# Substitutions in a minibinder against ribosomal protein bL21

The target was bL21, a protein of the large ribosomal subunit of Mycolicibacterium smegmatis. Its site consisted mainly of strands and loops, where hydrophobic side chains lay among lysines and exposed backbone groups.

Target sequence: ATYAIVKTGGKQYKVAAGDVVKVEKLDSEPGASVSLPVALVVDGANVTSKADDLAKVAVTAEVLEHTKGPKIRIHKFKNKTGYHKRQGHRQQLTVLKVTGIK

Starting binder, a helical design of 90 residues: SELAAFREFIRLWPENVREALENYLEQALRESESPDEAFDDLRFTMWMLLETYRPPDPRSAEARAARRRIREALARLGGPSLEEVERARQ

Predicted structure:
């Protein structure tokens, strides 16, 4: 089975056709089709990594929705004033349906 | 150095995968904001390949031994973060 490693928002994701993945928020609206930058393609023992070969590969996905990740605690600590506070933060995410790797 | 350690680790992989990992490392170093970012990227990629790569005879004693050596070496380099593992399992 073929999968790709795509890079978006400074992070890497393993995707295959039909997968639903949550990535760093994209500007595209739900229903839009997007292409994801491809860093590696793996098909069993075959691994494609050269830029010229990767340029021939397109990973397409449909934007399903925008959502937020789990609440995380941002612990900002320490300067001489000491007034940094904990605050809640939820990462903004975009849910994609991978429509193809070609 | 950490770069030297990653290059030694890459040599543990089969030759066809080795070339791909060398290319990936070079690209990651060029595109990342820092060497640490590139090394984290490579750890994730190596871990993903370790979990999914299928050599021609995966149950042979030789293939199993190679897989163990790579897994042990990857652990010494620092495995992927929990966030990276969760992204791989989406």
């Amino acid at each position: 089975a073929t999968y790709a490693i795509v890079k978006t928002g400074g992070k890497q994701y393993k995707v295959a056709a039909g997968d639903v993945v949550k990535v760093e928020k994209l500007d595209s609206e739900p229903g839009a089709s997007v292409s994801l930058p491809v860093a590696l393609v793996v098909d069993g023992a075959n691994v494609t990594s050269k830029a010229d070969d990767l340029a021939k590969v397109a990973v397409t996905a449909e934007v399903l929705e925008h959502t937020k990740g789990p609440k995380i605690r941002i612990h900002k600590f320490k300067n001489k004033t000491g007034y940094h506070k904990r605050q809640g933060h939820r990462q903004q995410l975009t849910v994609l349906k991978v429509t193809g790797i070609k | 150095s950490e770069l030297a350690a990653f290059r030694e680790f890459i040599r543990l992989w089969p030759e066809n995968v080795r070339e791909a990992l060398e290319n990936y490392l070079e690209q990651a170093l060029r595109e990342s904001e820092s060497p640490d970012e590139a090394f984290d990227d490579l750890r994730f990629t190596m871990w993903m390949l370790l979990e999914t790569y299928r050599p021609p005879d995966p149950r042979s004693a030789e293939a199993r031994a190679a897989r163990r050596r790579i897994r042990e070496a990857l652990a010494r380099l620092g495995g992927p973060s929990l966030e990276e593992v969760e992204r791989a399992r989406q």

At the start, binder helix 3 lay across target Tyr3, Ile5, Lys7, Gln12 and Lys14. Helix 2 met the stretch from target Ala39 to Lys50, and helix 5 reached target Lys11 and Tyr13.

None of these binders was made or assayed, so all structures and outcomes are predictions. Each trial was built on, and compared with, the best design so far, called the template. Residues below belong to the binder unless labelled as the target's.

## Trial 1: Y53W + E83Q + R87N

The predicted effect was probably negative. In the loop after helix 3, Trp53 kept the packing on target Ala45 and added hydrogen bonds to the backbone of target Gly44 and Ala45. In helix 5, however, Gln83 gave up the salt bridge to target Lys11, and Asn87 lost the arginine's hold on target Lys11, Gln12 and Tyr13. Those losses may have outweighed the gain.

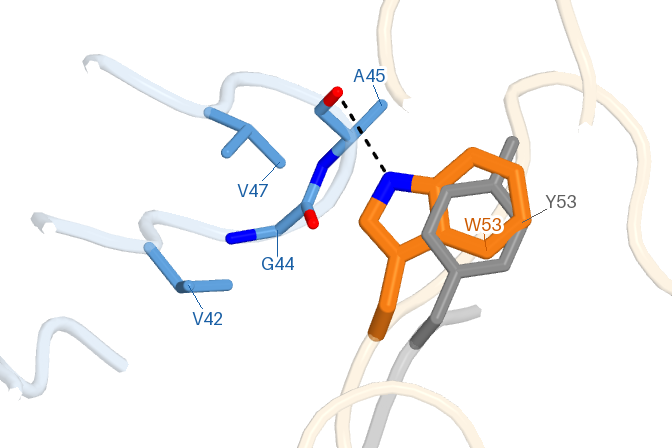
Y53W, with the old side chain in gray, the new one in orange, and target Val42, Gly44, Ala45 and Val47 in blue. Here and below, any dashes link polar atoms that lie close in one sampled model; the text follows the consensus of the predictions, so the two can differ.

## Trial 2: Y24W + E83Q + E84Q

This variant probably ranked lower, and it could not be placed reliably on the target. Tyr24 in helix 2 had rested against target Lys7, Ala39 and Leu40, where tryptophan may be too bulky. The charge that paired Glu83 with target Lys11 was also removed, whereas Glu84 had made little contact.

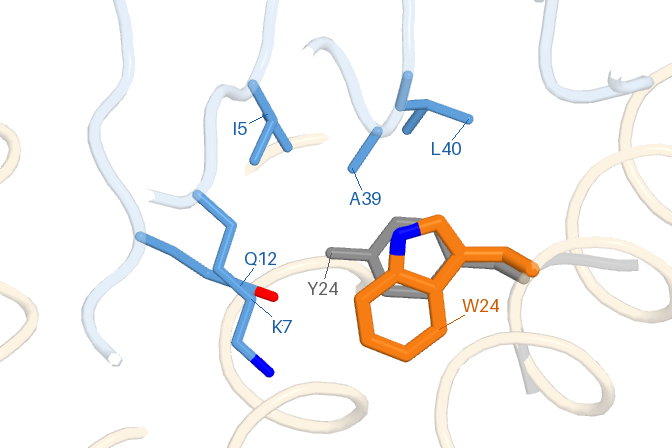
Y24W beside target Lys7, Gln12, Ala39 and Leu40.

## Trial 3: F9I + E37K + Y53L

These substitutions were predicted to be neutral, and the template stayed. Leu53 touched target Val47 as well as Ala45, Lys37 gained a hydrogen bond to the backbone of target Gly10, and position 9 remained outside the interface. Helix 3 lost some packing against target Ile5 and Val42, perhaps cancelling the gains.

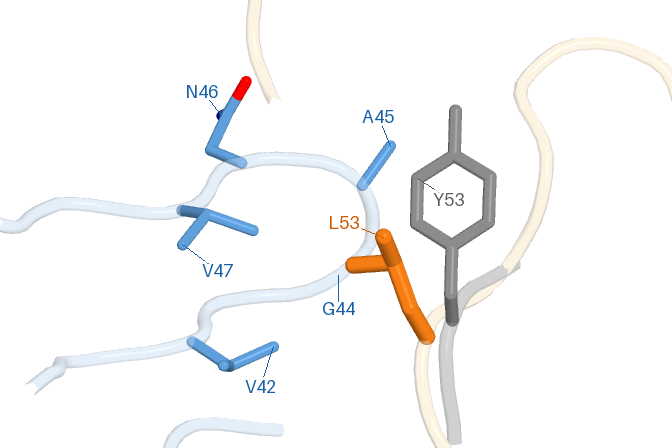
Y53L near target Val42, Ala45 and Val47.

## Trial 4: R54Y + R87N + Q90F

Computed binding probably went down, with no dependable model of the complex. Arg54 had only grazed the target, but Gln90 had contacted target Val21 and Lys22, and Arg87 had bonded to the backbone of target Gln12. R87N was shared with trial 1, which casts suspicion on the shorter side chain without isolating it.

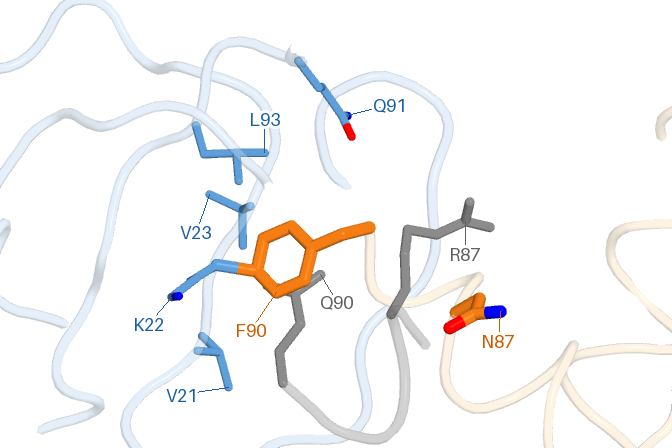
Q90F + R87N, with the old binder overlaid on the new pose, and target Val21, Lys22 and Leu93.

## Trial 5: L29R + F44L + Y53L

The design ranked far worse, and its position on the target was uncertain. Y53L had been tolerated in trial 3, which points toward the other two substitutions. Leu44 removed an aromatic ring that had lain against target Gln12. Leu29 had no lasting target contact, so a charge there may have disturbed the binder's own fold.

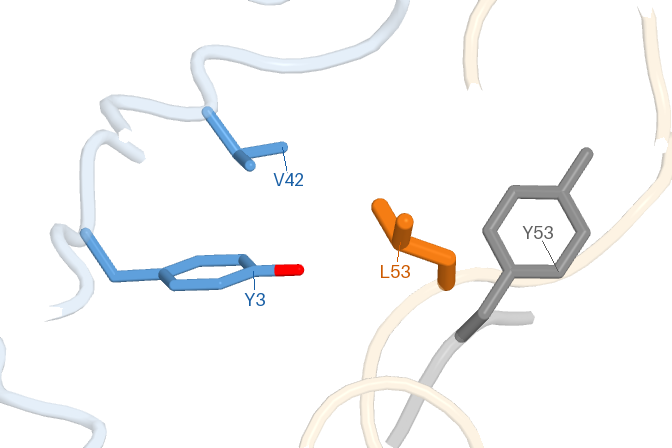
Y53L, with the old binder overlaid on the new pose, and target Tyr3 and Val42.

## Trial 6: N23Y + Q27R + M48V

Computed binding went up sharply, and this design became the template. In helix 2, Tyr23 exchanged a hydrogen bond to target Ser49 for packing against target Lys50, whose long aliphatic stem suits an aromatic ring. Arg27 reached the backbone of target Val38, where glutamine had made no stable contact. In helix 3, the compact Val48 kept methionine's contacts with target Ile5 and Lys14.

Elsewhere, Glu37 paired with target Lys7 and new hydrogen bonds formed to target Gln12 and Ser49, although Glu19 lost its salt bridge to target Lys50. The gain cannot be assigned to any one substitution.

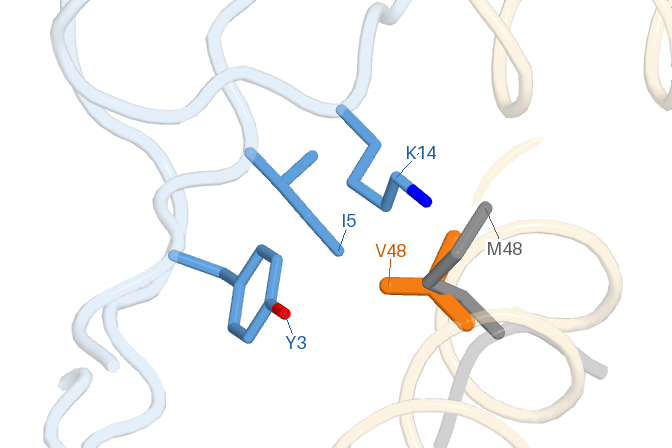
M48V among target Tyr3, Ile5 and Lys14.

## Trial 7: Y24E + T52V + P80L

The ranking was essentially unchanged, so none of these was kept. Glu24 lost the ring's packing on target Ala39 and Leu40 and its hydrogen bond to target Gln12. Val52, at the end of helix 3, retained target Tyr3 and added Val42, while Leu80 stayed off the target. Hydrophobic contact gained in one place may have offset its loss in another.

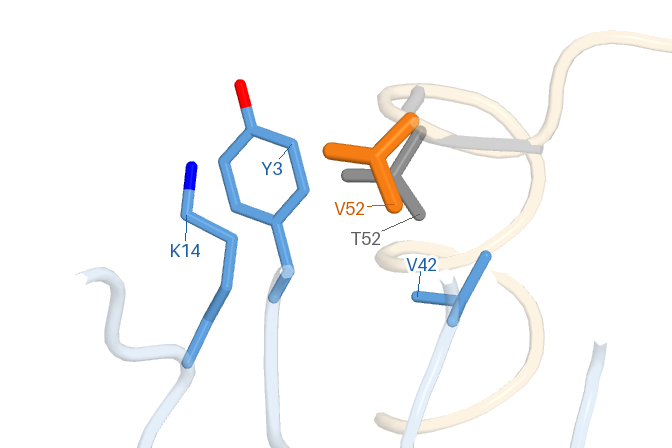
T52V with target Tyr3, Lys14 and Val42.

## Trial 8: R27I + D41S + T45M

This set was predicted to be strongly deleterious and gave no trustworthy complex. It removed the side chains behind three polar links: Arg27 to the backbone of target Val38, Asp41 to target Lys7, and Thr45 to target Gln12. Serine cannot form the salt bridge, and methionine may also have crowded target Ile5.

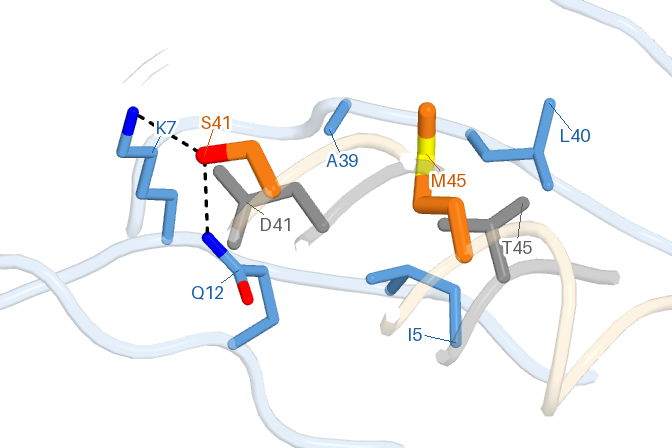
T45M + D41S near target Ile5, Lys7 and Gln12.

## Trial 9: F44I + P56V + A88Y

The variant ranked lower. Tyr88 in helix 5 made new contacts with target Ile5, Gln12 and Lys14. However, Ile44 lost the phenylalanine's packing on target Gln12 and Tyr13, and Val56 lost the proline's contact with target Ala45. Together with trial 5, this suggests that position 44 benefits from a broad aromatic face.

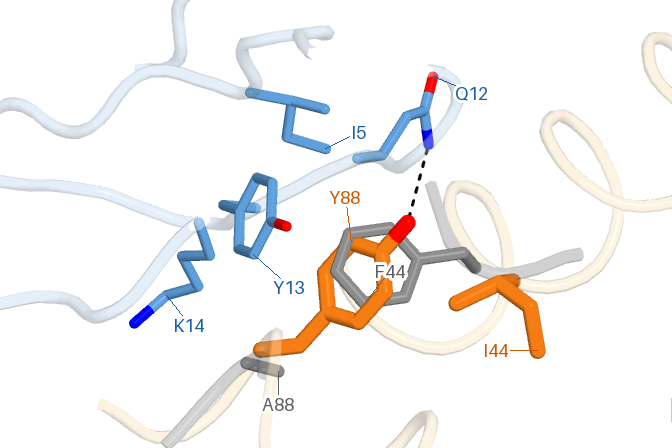
A88Y + F44I beside target Ile5, Gln12, Tyr13 and Lys14.

## Trial 10: N16I + T52W + R54N

The predicted effect was large and negative, and the binder found no well-defined placement. Isoleucine could not replace the side-chain hydrogen bonding of Asn16, which had engaged the backbone of target Ala45. Tryptophan may have been too large beside target Tyr3. Arg54 had bonded to target Gly44 and Ala45 through its backbone, so the cost of changing its side chain is less clear.

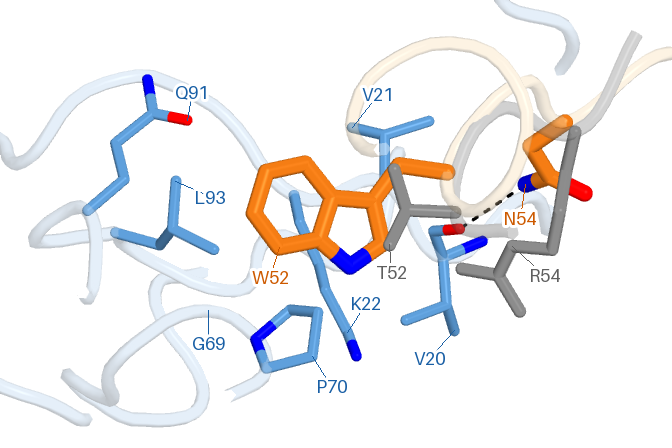
T52W + R54N, with the old binder overlaid on the new pose, and target Val21, Lys22 and Pro70.

## Trial 11: A20H + Y23N + R54E

Computed binding fell. His20 and Asn23 both formed hydrogen bonds to target Ser49, but the ring against target Lys50 was gone, and Glu54 no longer held target Gly44 and Ala45. The binder shifted, with Asn16 and Tyr24 also losing contacts. Histidine may have needed more room than alanine against target Val47.

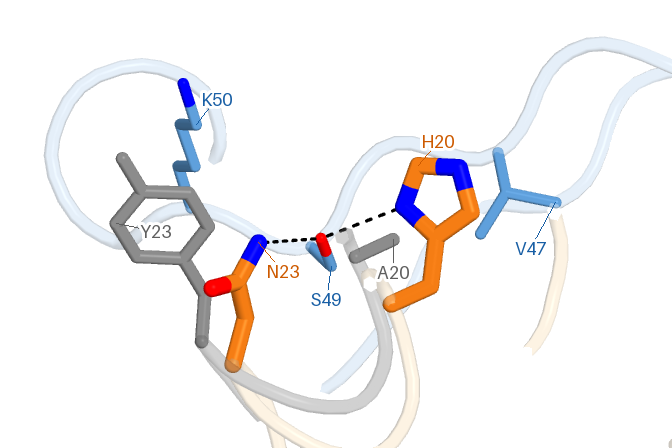
A20H + Y23N with target Val47, Ser49 and Lys50.

## Trial 12: W47Y + T52V + A88L

The combination was predicted to be beneficial and became the template. As in trial 7, Val52 touched both target Tyr3 and Val42. Valine has threonine's shape with a methyl in place of the hydroxyl, which plausibly suits this hydrophobic patch. Leu88 made a backbone hydrogen bond to target Lys14, while position 47 remained without a stable contact. Arg27 switched from the backbone of target Val38 to that of Ala39 and Ser49.

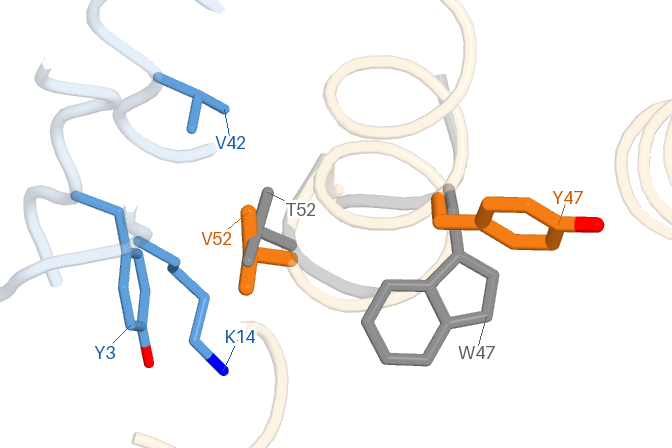
T52V + W47Y, shown with target Tyr3, Lys14 and Val42.

## Trial 13: F9I + Y24F + A66S

This design ranked slightly higher and was carried forward as the template. Phe24 lost the hydrogen bond to target Gln12 but still covered target Ala39 and Leu40, suggesting that the ring mattered more than the hydroxyl. Ile9 and Ser66 lay outside the interface. In helix 5, Arg89 engaged target Gln12 and Tyr13 as Glu83 and Arg87 lost contacts with target Lys11. These exchanges do not clearly explain the small gain.

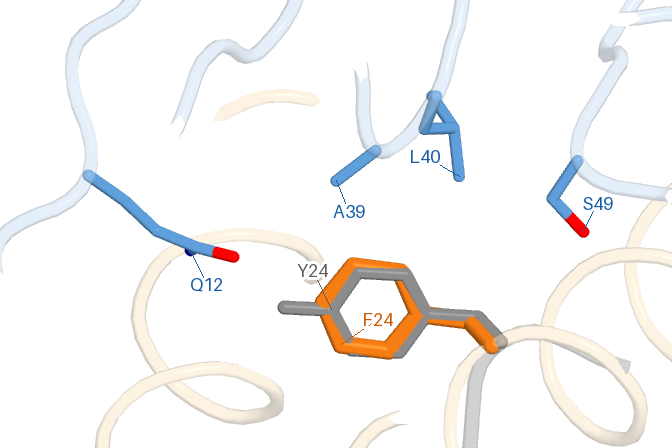
Y24F near target Gln12, Ala39, Leu40 and Ser49.

## Trial 14: N16Y + L49F + V52L

Computed binding dropped steeply. Tyr16 only brushed target Ala45, losing the hydrogen bond that asparagine had made. Phe49 added contact with target Leu40, while Leu52 left target Val42 for Lys14. The larger side chains may have displaced helix 3, since Asp41 also lost its backbone hydrogen bond to target Gln12.

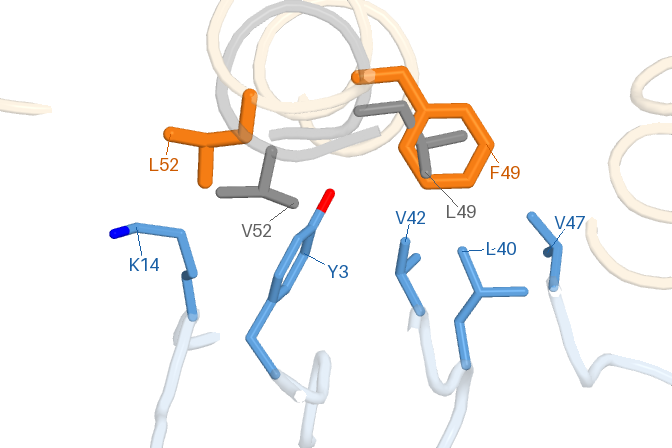
L49F + V52L among target Tyr3, Lys14, Leu40 and Val42.

## Trial 15: Y23E + L49F + Q90V

The predicted effect was negative, despite several new contacts. Glu23 bonded to target Ser49 and paired with target Lys50, Phe49 again reached target Leu40, and Val90 met target Lys22 and Leu93. Meanwhile Ala20, Phe44 and Pro56 each lost a contact. A salt bridge may be a poor substitute for the Tyr23 ring, or Phe49 may have hindered close seating.

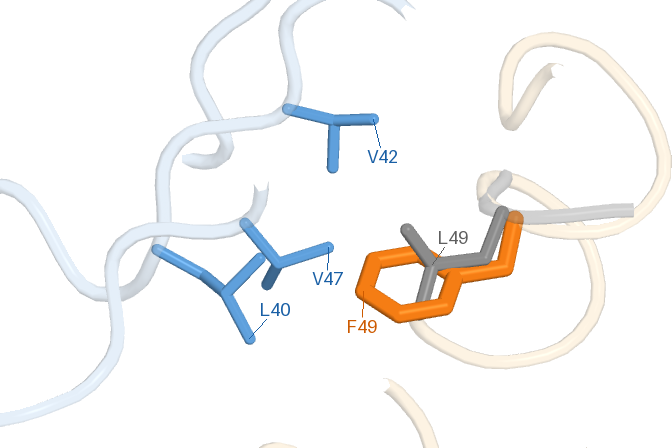
L49F beside target Leu40, Val42 and Val47.

## Trial 16: F6A + V52P + L82P

The variant ranked worse. Pro52 kept target Tyr3 but lost Val42, while Phe6 and Leu82 had contributed little or no target contact. The fold may also have suffered, because both prolines fell in helices and Ala6 removed a large side chain from helix 1.

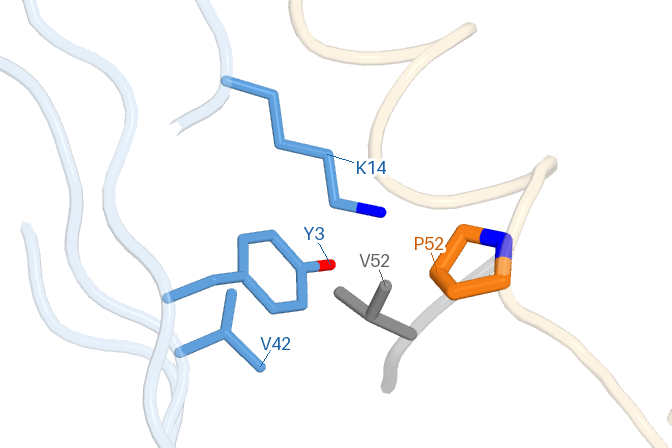
V52P with target Tyr3, Lys14 and Val42.

## The resulting design

The best design came from trial 13 and carried F9I + N23Y + Y24F + Q27R + W47Y + M48V + T52V + A66S + A88L. It ranked far better than the start, and its interface was predicted with confidence.

Final sequence: SELAAFREIIRLWPENVREALEYFLERALRESESPDEAFDDLRFTMYVLLEVYRPPDPRSAEARASRRRIREALARLGGPSLEEVERLRQ

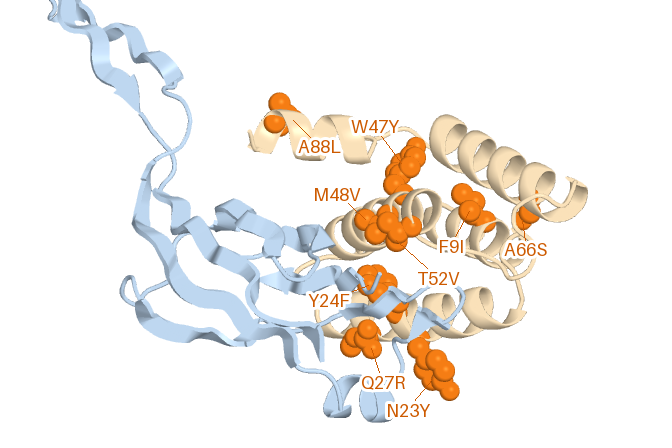
The whole final complex, with the target in pale blue, the binder in pale orange and the side chains that differ from the start as orange spheres.

## What the predictions favor

Because substitutions came in groups, preferences at single positions are inferences. On helix 2, the predictions favored a small Ala20, aromatic rings at 23 and 24 against target Lys50, Ala39 and Leu40, and the hydrogen-bond donors Asn16 and Arg27 facing exposed target backbone.

On helix 3, they favored an aromatic Phe44 followed by the modestly sized Thr45, Val48, Leu49 and Val52 over target Tyr3, Ile5, Val42 and Val47. Acidic residues bordered this patch, with Glu37 and Asp41 paired to target Lys7, and Glu51 and helix 5's Glu86 to target Lys14. The backbone of Arg54 held the target loop at Gly44 and Ala45.

The predictions argued against extra bulk at 20, 49 or 52, aliphatic replacements for Phe44, prolines in helices, and removal of the polar links at 16, 27, 41 and 45. New contacts often failed to improve computed binding when established ones were lost in exchange.